A tryptophan in a loop of Endochitinase 33 is the landmark of this site, and both helices of a 63-residue minibinder gather around it. All structures and effects on binding described here are computed predictions, not measurements.

Target sequence: MPSLTALASLLALVPSALAGWNVNSKQNIAVYWGQNSANSQSTQQRLSFYCNDANINVIDIAFLNGITPPMTNFANAGDRCTPFSDNPWLLQCPEIEADIKTCQANGKTILLSLGGDSYTQGGWSSTGAAQSAADQVWAMFGPVQSGSSVHRPFGSAVVDGFDFDFEATTNNLAAFGAQLKSRTNAAGGKKYYFSAAPQCFFPDAAVGALINAVPMDWIQIQFYNNPCGVSGFTPGTSTQNNYNYQTWENWAKTSPNPNVKLLVGIPAGPGAGRGYVSGSQLTSVFQYSKGFSTFAGAMMWDMSQLYQNTGFETQVVNALR

Starting binder: RRYSKMSRFNAERRLKRAERIAEMVEEKLKDPKVGGEERAKLEEMLRAAYKMIRHVRRRLAEM

Here is the predicted structure of the unmutated complex.
């Protein structure tokens, strides 16, 4: 009887570096949480529910879907939040605050994802406005700043970094990203991670200028919804007419971060996007991609799809092995 | 060019939220004591609500 309790206690003590983003691993798994793409009240649980999953290294909280003015949307998780009185678009979320801290205590890397399909603001008319917006985002989600009146959706919780998932033209995004990076570099205390989620079609019109200007820790490429995705992979040949991982490998050589990593982003189920693959196609595209020096694992859209797709997570873990 | 990440369930919830925000802000703007910076912020929030309503209705029509 005590041995099972002792084993559970040992698992609770797993160090952060073993459970979070690992730049030296080819087996990282990043998953988006917040949008409940599986489309029912029961398909998205609270954030901390998923942080017990030993296979997941990174959770991208989706989304801050407006910046100027600030807006958050977490689908059904928003039902347990309260709008700020002077900005009804912005949600104060004590459950997510607590859950970020729980996930971080379990060693997970928690990013805030910026943009998404419903980001429609188009960015900023000047670099100065973009930089001011970056400072606001930093005050909202970075370390608590003494004397600041900026609203904090996650209270005292401090995210581990930012993911750039812009899907439309966003003016002065590079200036926004550079300023935010500058603030995270100056902060100390912990490493802040930067990622972007371009479509696989190269170059990406929304984040292309950003990733050419601002050093990223990884790019989690959407290898779905386009012919260049994982469903376009041709097993048995090094020459790929459709699956364009090689194009992204070549870009990485010119990246502002010479050690940038790439994640192969996939739909977590048939309903998550076009180009879902499983079985031998999944295995062979990951075996091919693993041969590149930039390869660091998988990204999935999204957690609700993953958890209703029985057996798929195990297939991804096995494909990464 | 991009496929929508927005499901019908989430689109309907988004639309309802934006409509409620528009209604709340419109009600606040009826108060003649609301002026200056407060009125400007409320008008910005209302513009954001109508922009979101149009966006989500377009996405629902495409489903």
């Amino acid at each position: 009887m005590p041995s099972l309790t002792a084993l559970a206690s040992l698992l609770a003590l797993v160090p952060s570096a073993l459970a979070g983003w690992n730049v030296n691993s080819k087996q990282n798994i990043a998953v988006y949480w917040g949008q409940n793409s599986a489309n029912s009240q029961s398909t998205q649980q609270r954030l901390s529910f998923y942080c017990n999953d030993a296979n997941i290294n990174v959770i991208d909280i989706a989304f801050l879907n407006g910046i100027t003015p600030p807006m958050t949307n977490f689908a059904n998780a928003g039902d347990r939040c309260t709008p700020f009185s002077d900005n009804p678009w912005l949600l104060q979320c004590p459950e997510i605050e607590a859950d970020i801290k729980t996930c971080q205590a379990n060693g997970k890397t928690i990013l805030l994802s910026l943009g998404g399909d419903s980001y429609t603001q188009g960015g900023w008319s000047s670099t100065g406005a973009a930089q001011s917006a970056a400072d606001q985002v930093w005050a909202m989600f970075g370390p608590v700043q003494s004397g600041s009146s900026v609203h904090r959706p996650f209270g005292s919780a401090v995210v581990d970094g930012f993911d750039f998932d812009f899907e439309a033209t966003t003016n002065n995004l590079a200036a926004f990203g550079a300023q935010l990076k500058s603030r995270t570099n100056a902060a100390g205390g912990k490493k802040y991670y930067f990622s972007a989620a371009p479509q696989c079609f190269f170059p990406d019109a929304a984040v292309g200028a950003l990733i050419n200007a601002v050093p990223m820790d990884w790019i989690q490429i959407q290898f779905y919804n386009n012919p260049c995705g994982v469903s376009g992979f041709t097993p048995g040949t090094s020459t790929q007419n459709n699956y364009n991982y090689q194009t992204w490998e070549n870009w990485a050589k010119t990246s502002p971060n010479p050690n940038v990593k790439l994640l192969v982003g996939i739909p977590a189920g048939p309903g998550a996007g076009r180009g879902y693959v499983s079985g031998s196609q999944l295995t062979s595209v990951f075996q091919y991609s693993k041969g590149f020096s930039t390869f660091a694992g998988a990204m999935m859209w999204d957690m609700s799809q993953l958890y209703q797709n029985t057996g798929f997570e195990t297939q991804v873990v096995n494909a990464l092995r | 060019r991009r496929y929508s990440k927005m499901s019908r369930f989430n689109a309907e919830r988004r639309l309802k939220r934006a409509e409620r925000i528009a209604e709340m802000v419109e009600e606040k703007l009826k108060d003649p004591k609301v002026g200056g910076e407060e009125r400007a912020k409320l008008e910005e929030m209302l513009r954001a609500a109508y922009k979101m309503i149009r966006h989500v209705r377009r996405r629902l029509a495409e489903m």

That tryptophan is the target's W89, flanked by the binder's A18, I21, A48, A49 and M52. Each candidate is made from the working design, the best so far, and compared with it.

## Lysine at 48

What does A48→K do in the second helix? The candidate ranks far worse and is dropped. Alanine rests against the target's W89, whereas lysine leaves the binder without a reliably predicted placement. A long, charged side chain probably fits badly in this nonpolar spot.

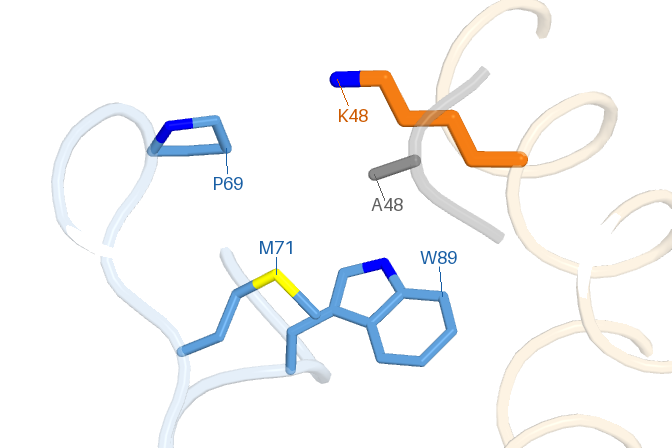
A48→K, with the old side chain gray, the new one orange and the target's P69, M71 and W89 blue. Only one of the repeated predictions is pictured each time, with dashes for its possible hydrogen bonds; some don't hold up in repeat predictions, and the text doesn't count them.

## Tyrosine at 45

How does M45→Y fare, a turn earlier? It ranks far better and becomes the working design. Methionine touches only the target's N87. Tyrosine also reaches P69, P88 and W89, hydrogen-bonds to the backbone of D86, and bonds to W89 through its own backbone. A broad ring with a polar tip seems to suit this loop.

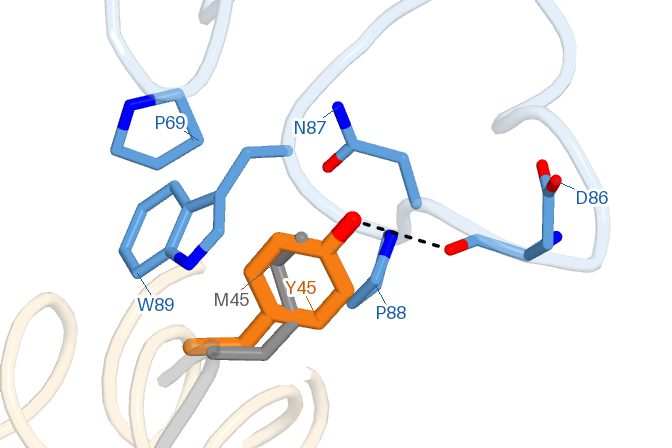
M45→Y beside the target's P69 and D86 to W89.

## Leucine at 3

Does Y3→L matter in the binder's opening loop? The ranking hardly moves, so tyrosine stays. Its contacts with the target's N225 and R274 give way to glancing ones with E167 and W301, suggesting that they contribute little.

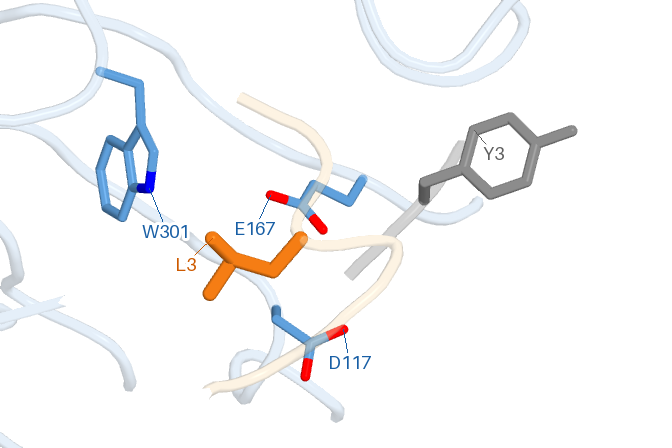
Y3→L near the target's E167 and W301, with the old binder laid onto the new pose.

## Tyrosine at 9

What comes of F9→Y in the first helix? It is predicted to be tolerated, without gain, and is not kept. Phenylalanine lies against the target's N39, S40, Q41 and N76, while tyrosine retains only N39 and loses a backbone hydrogen bond to it.

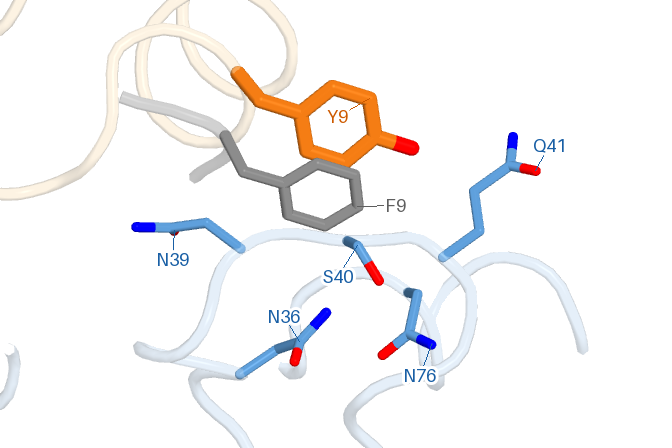
F9→Y among the target's N39, S40, Q41 and N76.

## Tryptophan at 5

Where does the loop edit K5→W rank? About level, so lysine remains. Tryptophan gives up salt bridges to the target's D165 and E167 and contact with W301, and merely grazes D117. Those bridges appear dispensable.

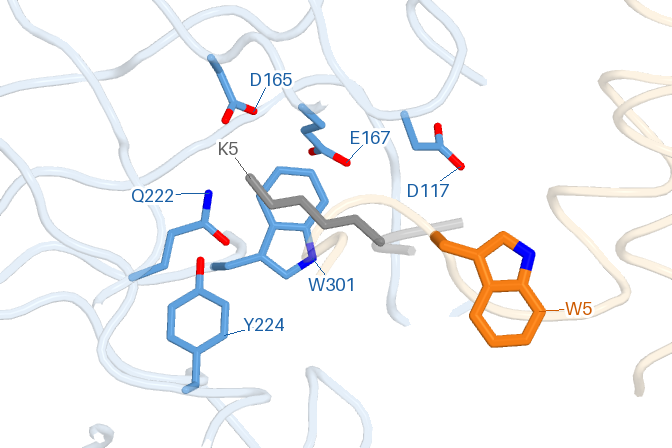
K5→W near the target's D117, D165, E167 and W301.

## Isoleucine at 48

How does the calculation treat A48→I? The edit is favored and joins the working design. Isoleucine keeps contact with the target's W89 and extends to P69 and M71, plausibly filling nonpolar space without lysine's charge. Meanwhile, the binder's R2 replaces K5 at the target's D165 and W301 and hydrogen-bonds to Y224.

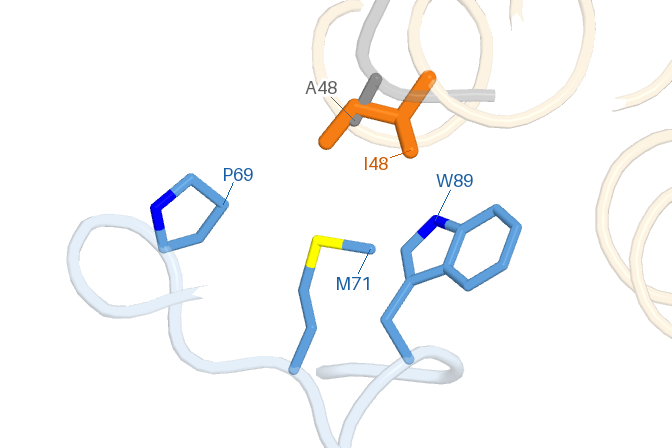
A48→I beside the target's P69, M71 and W89.

## Glutamate at 13

What follows from R13→E, a charge reversal in the first helix? It is predicted to be damaging, and arginine stays. Arginine leans on the target's N76 and forms a salt bridge with D79; glutamate finds no lasting partner, probably because D79 repels it. The binder's R2 also loses its new contacts.

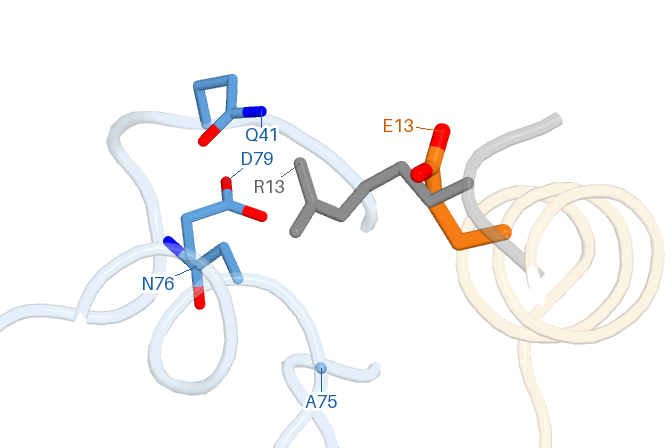
R13→E near the target's N76 and D79.

## Threonine at 14, alanine at 48

What happens with R14→T/I48→A? The pair ranks better and is carried forward. In the first helix, position 14 trades a hydrogen bond to the target's Q35 for one to N73, while alanine at 48 touches only W89. The binder shifts, bringing its M6, S7 and F9 against the target's S118, S37 and N76, respectively, as its R2 leaves D165, Y224 and W301.

This candidate differs from the earlier M45→Y design only at 14, which points to threonine as the useful edit, perhaps because a shorter side chain lets the helix settle differently. Whether isoleucine at 48 would help alongside it is untested.

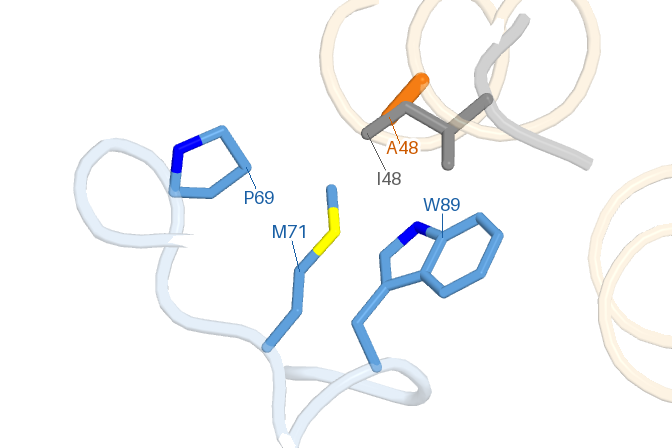
I48→A beside the target's P69, M71 and W89.

## Arginine at 3

Does Y3→R change the ranking? Not appreciably, and it is set aside. In the shifted pose, tyrosine touches the target's E167 and Q199 and hydrogen-bonds to D204 and N225. Arginine keeps only E167, so the contacts do not explain the tie.

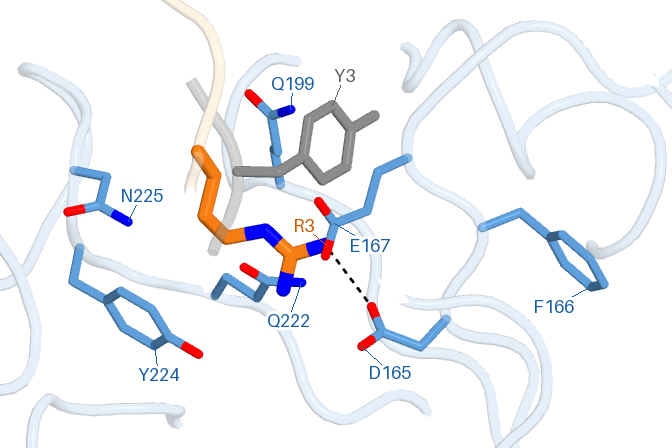
Y3→R near the target's E167, Q199 and N225.

## Leucine at 1

What about R1→L, at the tip of the chain? The calculation is indifferent, so arginine remains. Both side chains lie against the target's F201, a contact that apparently needs no charge.

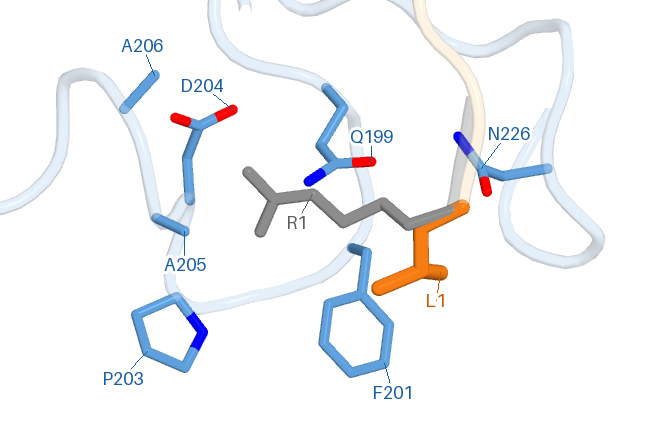
R1→L beside the target's F201.

## Leucine at 1, aspartate at 10

How does R1→L/N10→D compare? It is disfavored by the calculation and dropped. The binder's N10, in the first helix, hydrogen-bonds to the target's Q35 and N73 and touches A75. Aspartate only skims that area, and leucine leaves the target's F201. Since R1→L alone is neutral, N10→D is the likely cause: its side chain cannot donate hydrogen bonds as an amide does.

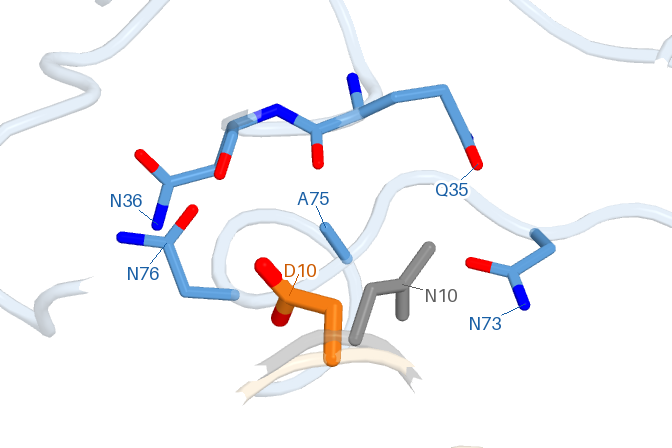
N10→D among the target's Q35, N73 and A75.

## Tryptophan at 3, alanine at 54

What is the effect of Y3→W/R54→A? The pair ranks about the same, and neither edit is kept. Tryptophan leaves tyrosine's partners for the target's G273 and R274. Position 54, in the second helix, has no persistent contact with the target either way.

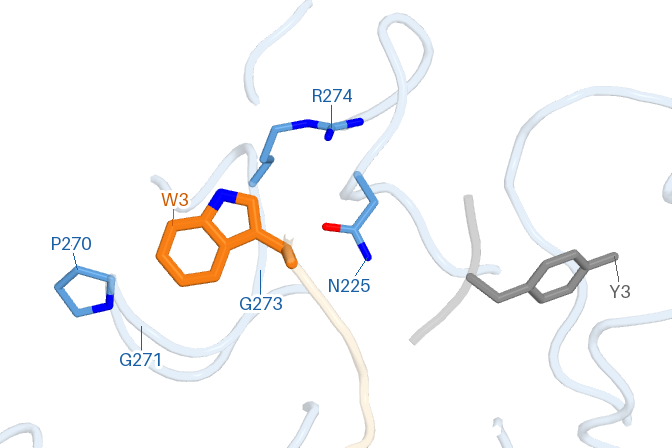
Y3→W near the target's G273 and R274, with the old binder laid onto the new pose.

## Phenylalanine at 1

Does R1→F make a difference? It is predicted to be neutral and is not adopted. The ring meets the target's F201 just as arginine does, with no evident reward for pairing two aromatic groups.

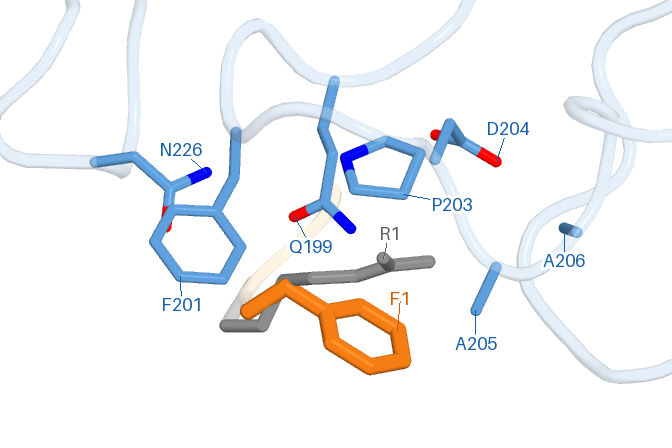
R1→F beside the target's F201.

## Aspartate at 9

How is F9→D received? It is predicted to be tolerated, with no advantage, so phenylalanine stays. Aspartate loses the ring's contacts with the target's N36, N39, S40, Q41 and N76 but keeps the backbone hydrogen bond to N39. New bonds from the binder's S7 and R13 to the target's N39 and Q41 may compensate.

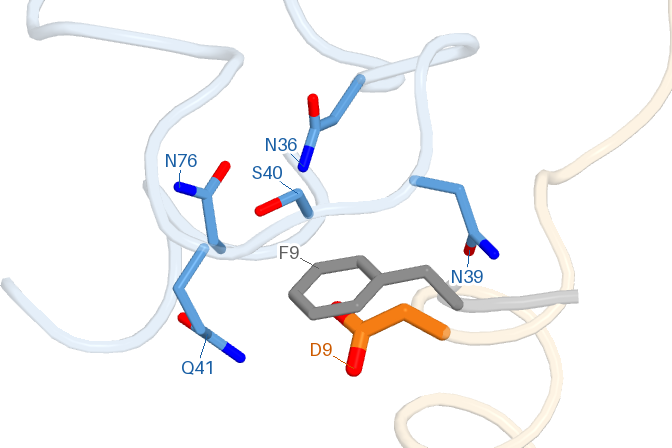
F9→D among the target's N36, N39, S40, Q41 and N76.

## Tryptophan at 45

Where does Y45→W place the candidate? It ranks worse, and tyrosine is retained. Tryptophan still covers the target's D86 to W89 but loses P69 and both hydrogen bonds. Methionine lacks these too, so tyrosine's shape and hydroxyl probably matter more than bulk.

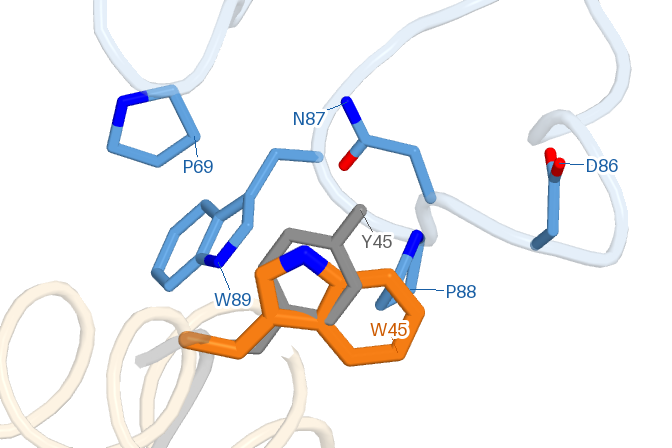
Y45→W beside the target's P69 and D86 to W89.

## Asparagine at 1

What does R1→N bring? The ranking is essentially unchanged, and the working design stands. Asparagine leaves the target's F201 and only brushes N225, suggesting that the F201 contact is optional.

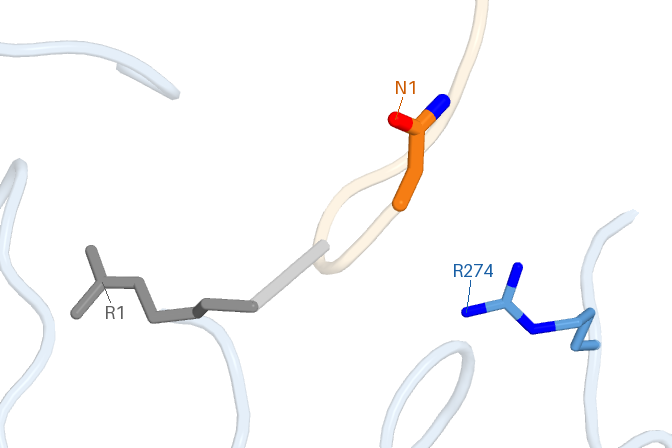
R1→N with the target's R274, the old binder laid onto the new pose.

## What the target wants

The best design in the series carries R14→T/M45→Y and ranks far better than the start: RRYSKMSRFNAERTLKRAERIAEMVEEKLKDPKVGGEERAKLEEYLRAAYKMIRHVRRRLAEM

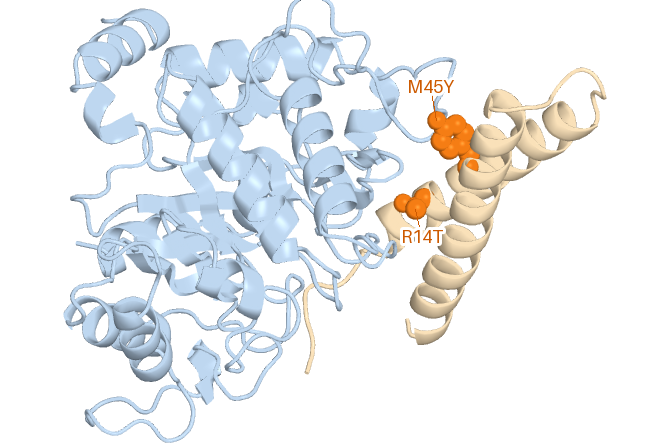
The final complex, with the target pale blue, the binder pale orange and its T14 and Y45 side chains as orange spheres.

The predictions favor enclosing the target's W89 with nonpolar side chains, here at binder positions 18, 21, 48, 49 and 52, and placing a tyrosine at 45 to span the target's P69 and D86 to W89. Position 48 suits alanine or, with arginine at 14, preferably isoleucine.

Along the first helix they favor polar partners: threonine at 14 and asparagine at 10 for the target's N73, and arginine at 13 for its D79. The binder's K51, H55 and R59 meet the target's D117 and T120, though no edit tests them.

The calculation disfavors lysine at 48, tryptophan or methionine at 45, and an acidic residue at 13 or, probably, 10. Binder positions 1, 3, 5 and 9 accept very different side chains, so a contact seen in a model need not be one that the predicted binding depends on.